The starting design is a 94-residue helical minibinder, and its target is the MBD domain of the Drosophila histone-lysine N-methyltransferase eggless. It has no settled position on that domain, so there are as yet no contacts we can trust. Every structure and binding outcome here comes from computation rather than measurement.

Target sequence: LDSYSPLAKPLLSGWERLVMRQKTKKSVVYKGPCGKSLRSLAEVHRYLRATENVLNVDNFDFTPDLK

Starting binder sequence: SLSEEEREARRRIMEKYGPEINRVRDAYMRKLEARPKKVSESERMRIQYDLMADAYDEIERRHGRELSSEDANLVEAIIRAQLEAFLRMRGLLQ

Computed backbone of the complex, before any changes:
Amino acid sequence: LDSYSPLAKPLLSGWERLVMRQKTKKSVVYKGPCGKSLRSLAEVHRYLRATENVLNVDNFDFTPDLK
Amino acid sequence: SLSEEEREARRRIMEKYGPEINRVRDAYMRKLEARPKKVSESERMRIQYDLMADAYDEIERRHGRELSSEDANLVEAIIRAQLEAFLRMRGLLQ
């Protein structure tokens, strides 16, 4: 487990990162601990700001690259 | 360079949501002009995301529905272009 990566923080805090496959495309969804699904950095920023979360957009990655 | 389809898509977004986008943008531009400090790249990104969050909130409040992902992405593209143009024109970038 690479806890030095800023991308590890949400996963350690109860977030899930899901790679969804639609036809020939992949997309990423983050599911927060409360069950909220977020599909872009803009949605993440909006959510983190509204909930006064200590995380920030640097902790999320919506590219569907390998692992 | 933008395709004709992309240009038309952005035009349609401004027809639907232009008043909300413009109002939020103008408020941010006034705040930026009141601050004589140049804006780093990380600050620009934060300003962009704050502006987008406020724009999405205003649009959804005024229209009573959530933006589709497609429309939200187009709003993002419009806002990014407007913010970058403003900062460059005012010499505030970097």

Each design is made from the best one so far, the parent, and is compared with it. Edits are always in the binder.

## Design 1: Asp54 to Glu

The predicted outcome of Asp54 to Glu for engagement of the target is essentially no change. The edit keeps the negative charge at this helix 2 position and extends its reach by one methylene. Neither version sits reliably on the target, and the starting design remains the parent.

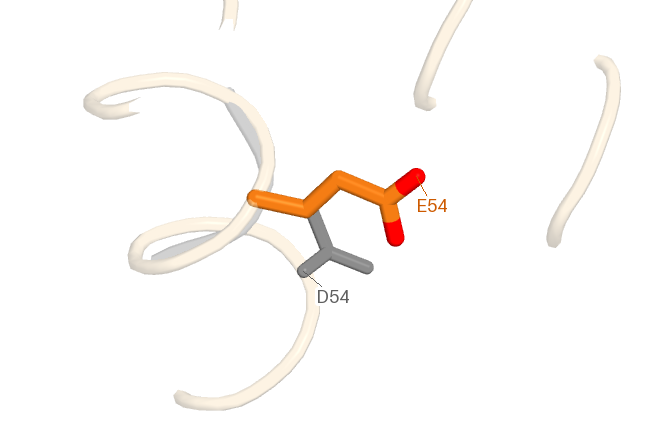
Asp54 to Glu, with the old binder laid onto the new pose, the old side chain gray and the new one orange; target residues, blue elsewhere, are too distant to appear. Each close-up shows one of several predicted models, with close polar atoms joined by dashes; the text follows the consensus of the predictions, so the two can differ.

## Design 2: Tyr49 to Glu

Following Tyr49 to Glu, the modelled complex shows impaired binding. A large aromatic side chain on helix 2 gives way to a carboxylate, which is costly to bury. With both placements uncertain, we cannot tie the loss to a contact, and the edit is dropped.

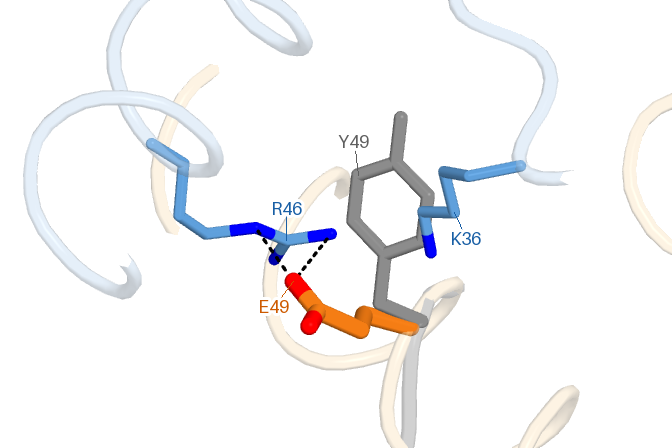
Tyr49 to Glu, overlaid in the new pose, with target Lys36 and Arg46.

## Design 3: Tyr49 to Phe and Ala53 to Gly

For Tyr49 to Phe with Ala53 to Gly, the computed verdict is a loss. Helix 2 gives up a hydroxyl at one position and a methyl a turn later, where glycine may also loosen the helix. No clear binding mode emerges, and the two effects cannot be separated. Neither edit is kept.

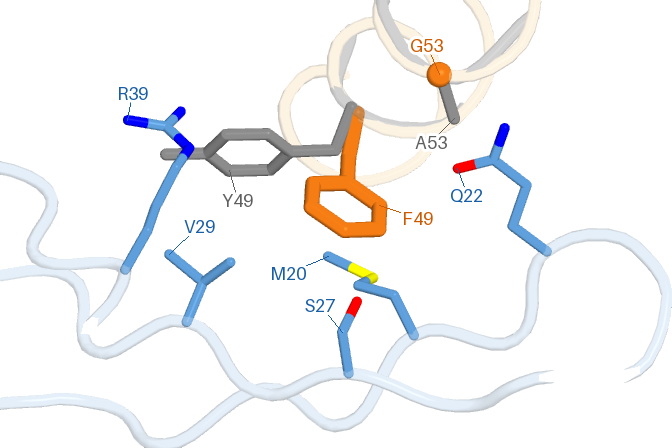
Tyr49 to Phe and Ala53 to Gly, overlaid in the new pose, with target Met20, Gln22, Ser27, Val29 and Arg39.

## Design 4: Tyr49 to Ser

Carrying Tyr49 to Ser, the binder is expected to attach less firmly. Serine retains a hydroxyl but holds it near the backbone, with none of the ring's bulk. Lost nonpolar surface could matter, although the placement is too uncertain to show it. Tyrosine stays.

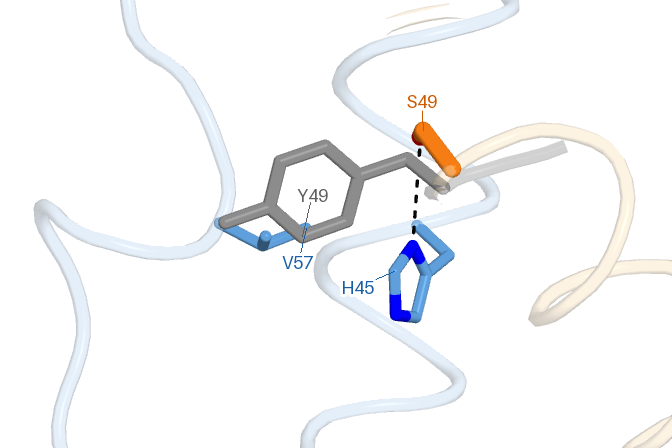
Tyr49 to Ser, overlaid in the new pose, with target His45 and Val57.

## Design 5: Tyr49 to Thr

The predicted result of Tyr49 to Thr is a loss of engagement. Threonine is small and polar, and its branch next to the backbone tends to suit helices poorly. There is no dependable interface against which to check either explanation, and the parent stands.

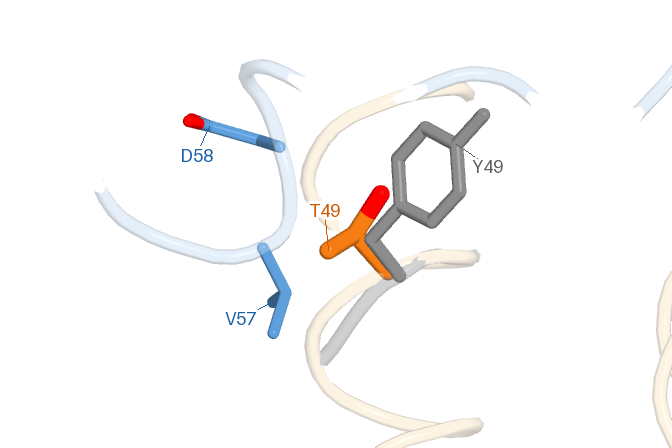
Tyr49 to Thr, overlaid in the new pose, with target Val57 and Asp58.

## Design 6: Tyr49 to Gln

After Tyr49 to Gln, the complex shows weaker computed binding. Glutamine is neutral, fairly long and comfortable in a helix, so charge or helix stability alone seems unlikely to explain the losses at this position. The binder still finds no definite seat, and the edit is discarded.

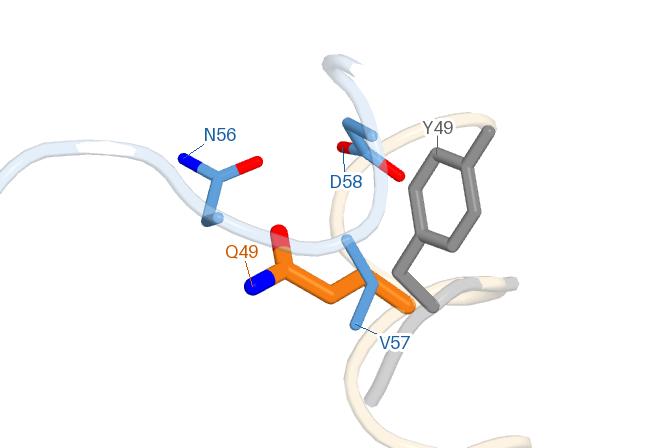
Tyr49 to Gln, overlaid in the new pose, with target Asn56, Val57 and Asp58.

## Design 7: Asp54 to Tyr

On Asp54 to Tyr, the predicted verdict is a loss. Helix 2 trades a negative charge for an aromatic ring, but the extra surface does not anchor the binder. We cannot tell whether the acid is missed or the ring is unwelcome. Asp54 is retained.

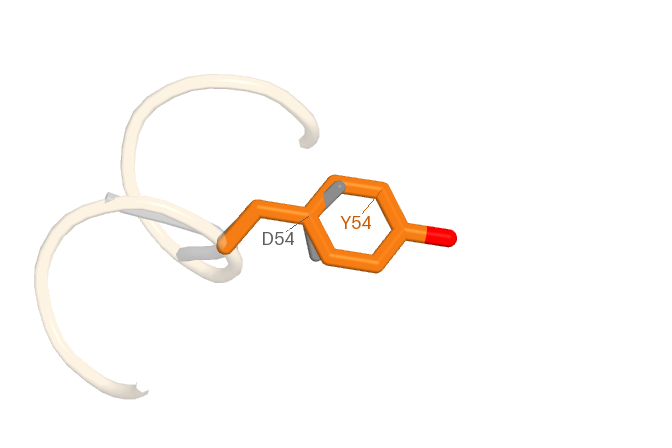
Asp54 to Tyr, overlaid in the new pose, with no target residue near enough to draw.

## Design 8: Ala53 to Glu

With Ala53 to Glu, the binder is predicted to hold the target less firmly. Both residues favor helices, so the added size or charge is the likelier cause, though no reliable contacts support that reading. Alanine stays.

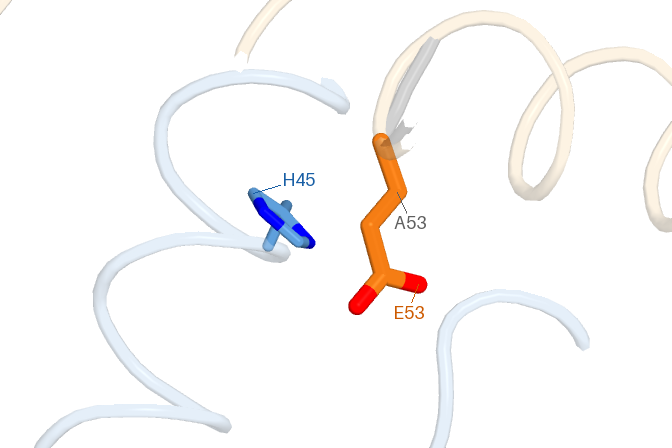
Ala53 to Glu, overlaid in the new pose, with target His45.

## Design 9: Tyr49 to Gln and Ala53 to Glu

The computed outcome of combining Tyr49 to Gln and Ala53 to Glu is a loss. Each is unfavorable alone, and making these neighboring turns of helix 2 more polar together rescues neither. The binder's position remains unresolved, and the starting design is still the parent.

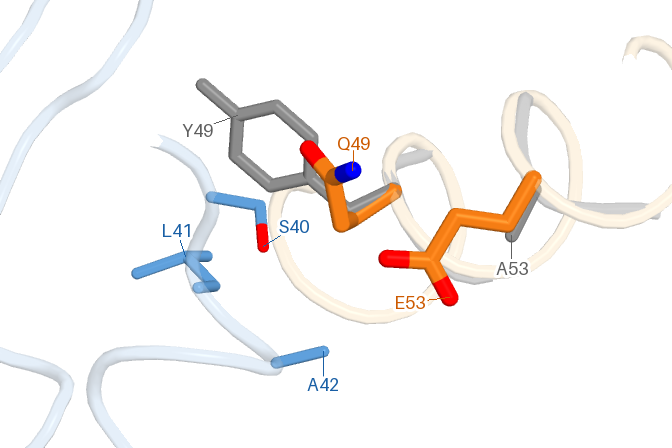
Tyr49 to Gln and Ala53 to Glu, overlaid in the new pose, with target Ser40, Leu41 and Ala42.

## Design 10: Asp50 to Glu and Asp57 to Arg

Following Asp50 to Glu and Asp57 to Arg, modelled binding is impaired. One edit lengthens an acid and the other reverses a charge, leaving helix 2 less negative. The reversal is the bigger chemical change, but without separate variants or a trustworthy placement we cannot assign blame. Both are dropped.

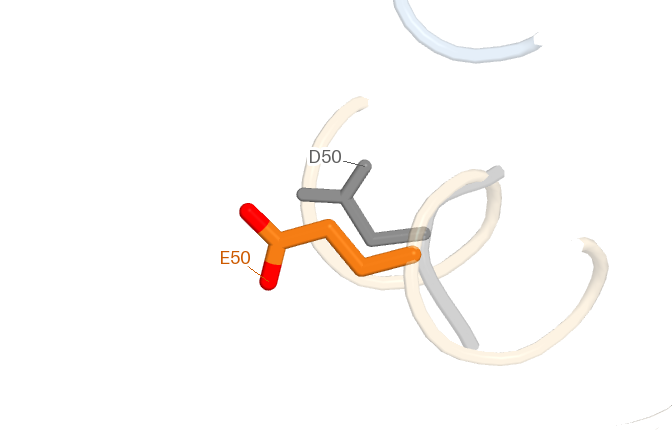
Asp50 to Glu, overlaid in the new pose, with no target residue close enough to show.

## Design 11: Tyr56 to Phe

For Tyr56 to Phe, the computed verdict is a large gain. The binder now takes a defined position, with helix 2 against a target helix and Phe56 resting on target Ala42 and Arg46.

Only a hydroxyl has been removed. An alanine methyl and the aliphatic stem of an arginine make a good surface for a plain ring, whereas a hydroxyl there might have to shed water without finding a hydrogen-bond partner. That is an inference, since we have no reliable view of the tyrosine. This design becomes the parent.

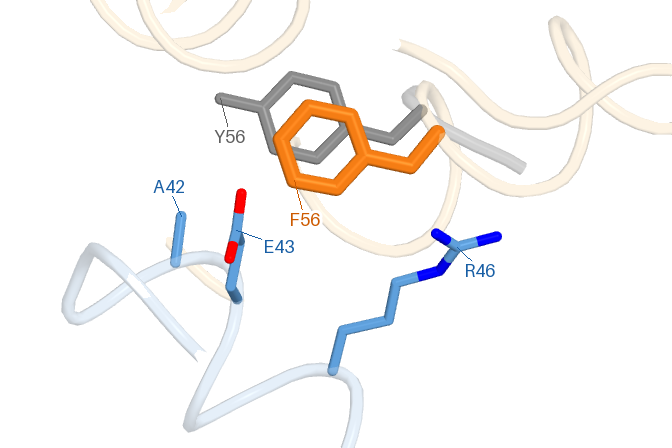
Tyr56 to Phe, with target Ala42, Glu43 and Arg46.

## Design 12: Tyr49 to Phe

Carrying Tyr49 to Phe, the binder is expected to attach far less firmly. In the parent, Tyr49 lies against a largely nonpolar patch formed by target Leu41, Ala42, His45 and Val57. With phenylalanine, the defined binding mode disappears.

The contacts do not explain this, because phenylalanine should offer similar packing and the tyrosine shows no hydrogen bond to the target. The same substitution can evidently have opposite effects two turns apart. The edit is rejected.

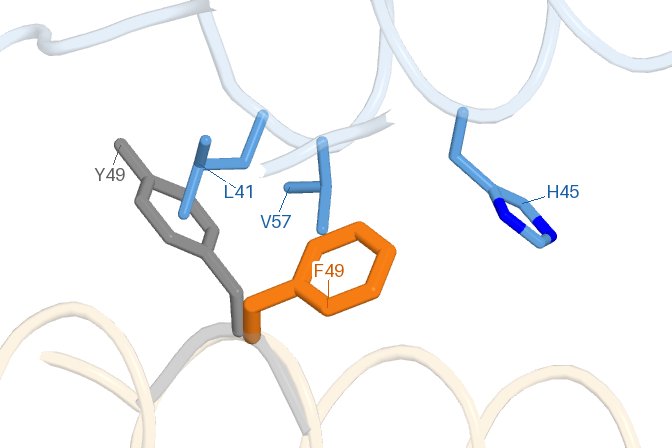
Tyr49 to Phe, overlaid in the new pose, with target Leu41, His45 and Val57.

## Design 13: Tyr49 to Leu and Asn73 to Gln

The predicted outcome of Tyr49 to Leu with Asn73 to Gln is improved engagement. Leu49 covers the same target residues as the tyrosine: Leu41, Ala42, His45 and Val57. On helix 3, Asn73 only grazes target Ser40, and its replacement brushes target Arg39. Binder Glu76 also ends up near target Glu43, a potentially repulsive pairing.

Leucine may fit the patch better than a flat ring while supplying nonpolar surface that the polar replacements lack. Neither edit is tested alone, however, so the gain belongs to the pair. Both join Phe56 in the new parent.

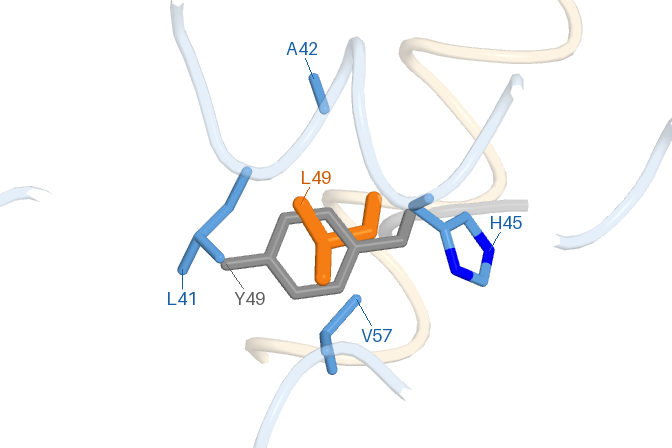
Tyr49 to Leu, with target Leu41, Ala42, His45 and Val57.

## Design 14: Glu76 to Ile

Following Glu76 to Ile, the modelled complex shows severely impaired binding. In the parent, this helix 3 glutamate hydrogen-bonds to target Ser40 and leans on target Ala42, despite the nearby charge of target Glu43. Isoleucine removes both the repulsion and the side chain's ability to hydrogen-bond, and the binder loses its settled position. The polar contact plausibly outweighs the cost of the neighboring acid. Glu76 stays.

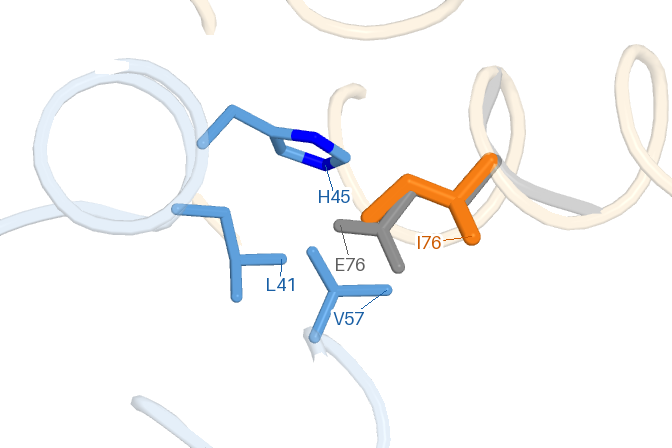
Glu76 to Ile, overlaid in the new pose, with target Leu41, His45 and Val57.

## Design 15: Phe56 to Met and Glu84 to Asn

On Phe56 to Met with Glu84 to Asn, the predicted verdict is a loss. Methionine still lies against target Arg46 but gives up the ring's contact with target Ala42. Position 84, on helix 3, has no consistent target partner in either form. Poorer packing by the slimmer, flexible methionine is a reasonable guess, though an indirect effect of Asn84 cannot be excluded. Neither edit goes forward.

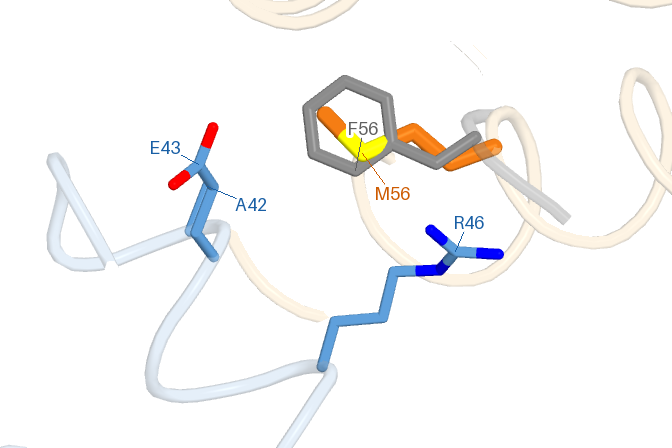
Phe56 to Met, with target Ala42, Glu43 and Arg46.

## Design 16: Ala53 to Gly and Ser69 to Ala

With Ala53 to Gly and Ser69 to Ala, the binder is predicted to attach much less firmly. The parent's Ala53 nestles against target Arg46, while Ser69 on helix 3 hydrogen-bonds to target Arg39. With the methyl and the hydroxyl both gone, the binder can no longer be placed reliably. This design alone cannot say which matters more, and the parent is unchanged.

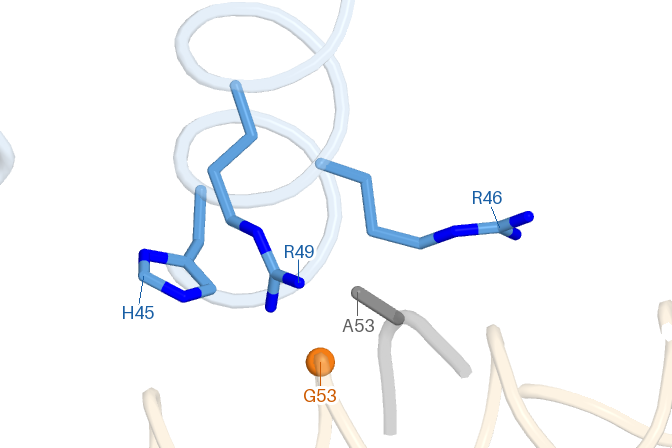
Ala53 to Gly, with target His45, Arg46 and Arg49.

## Design 17: Ser69 to Ala

The computed outcome of Ser69 to Ala alone is no appreciable change. The hydrogen bond to target Arg39 dwindles to a glancing contact, so it appears dispensable. That points to Gly53 as the main problem in the previous design, perhaps through lost packing or a floppier helix, although the two edits could also compound each other. The parent keeps Ser69.

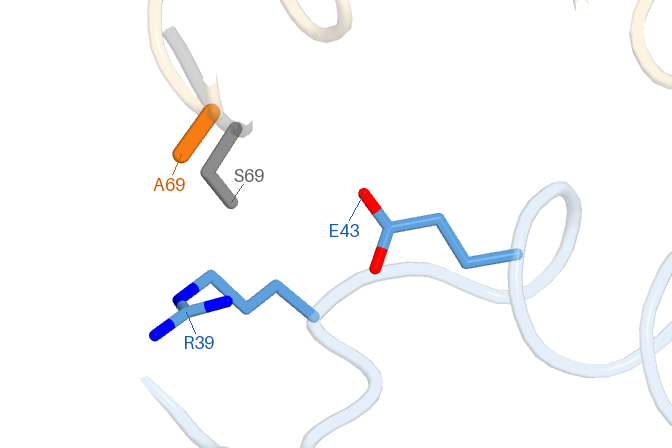
Ser69 to Ala, with target Arg39 and Glu43.

## Design 18: Arg46 to Tyr

Following Arg46 to Tyr in the binder, the complex shows improved predicted binding. This helix 2 arginine makes no lasting contact with the target, whereas the tyrosine settles against target Val57, which binder Leu49 also touches. The ring probably extends that nonpolar contact area, and removing a positive charge near an arginine-rich site may help too. The edit is kept.

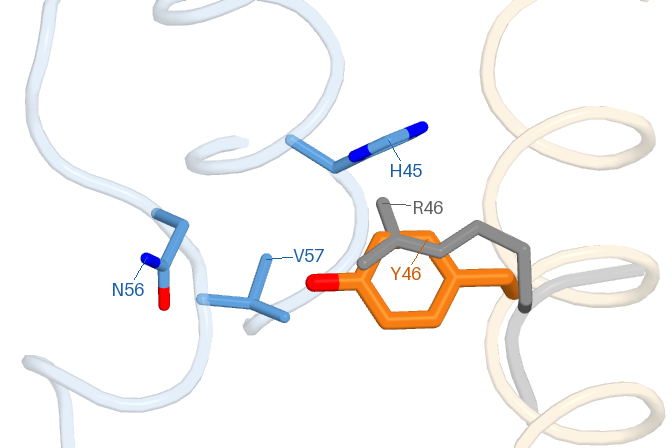
Binder Arg46 to Tyr, with target His45, Asn56 and Val57.

## The resulting binder

The best design overall is design 18: SLSEEEREARRRIMEKYGPEINRVRDAYMRKLEARPKKVSESERMYIQLDLMADAFDEIERRHGRELSSEDAQLVEAIIRAQLEAFLRMRGLLQ

It carries Arg46 to Tyr, Tyr49 to Leu, Tyr56 to Phe and Asn73 to Gln. Its predicted binding is far better than that of the starting design, though the modelled interface warrants only moderate confidence.

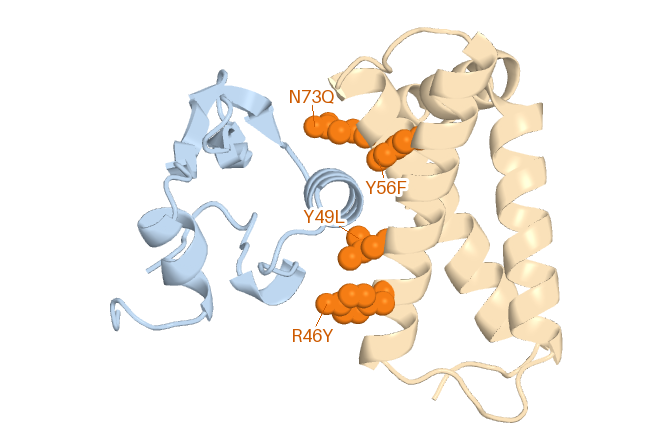
The whole final complex, with the target pale blue, the binder pale orange and the side chains that differ from the start as orange spheres.

## What this target wants

The predictions favor a binder helix with a nonpolar stripe bordered by acids. At one end, binder Tyr46 and Leu49 share target Val57, and the leucine also reaches target Leu41, Ala42 and His45. Further along, binder Met52 meets target Ala42, the small Ala53 meets target Arg46, and the plain ring of Phe56 spans both.

The acids answer the target's arginines. Binder Asp50, Asp54 and Asp57 form salt bridges with target Arg49, binder Asp57 and Glu60 pair with target Arg46, and Asp50 also hydrogen-bonds to target His45. Their value is inferred mainly from the model, since none is edited once the binder is seated. On helix 3, the predictions favor keeping Glu76 as a hydrogen-bond partner for target Ser40, while position 69 tolerates serine or alanine.

The predictions argue against tyrosine at binder position 56, phenylalanine at 49 and isoleucine at 76. Glycine at 53, methionine at 56 and arginine at 57 are suspect, though each is seen only alongside another edit. Smaller polar or acidic residues at 49, glutamate at 53 and tyrosine at 54 are also disfavored, on the weaker evidence of designs that never settle on the target.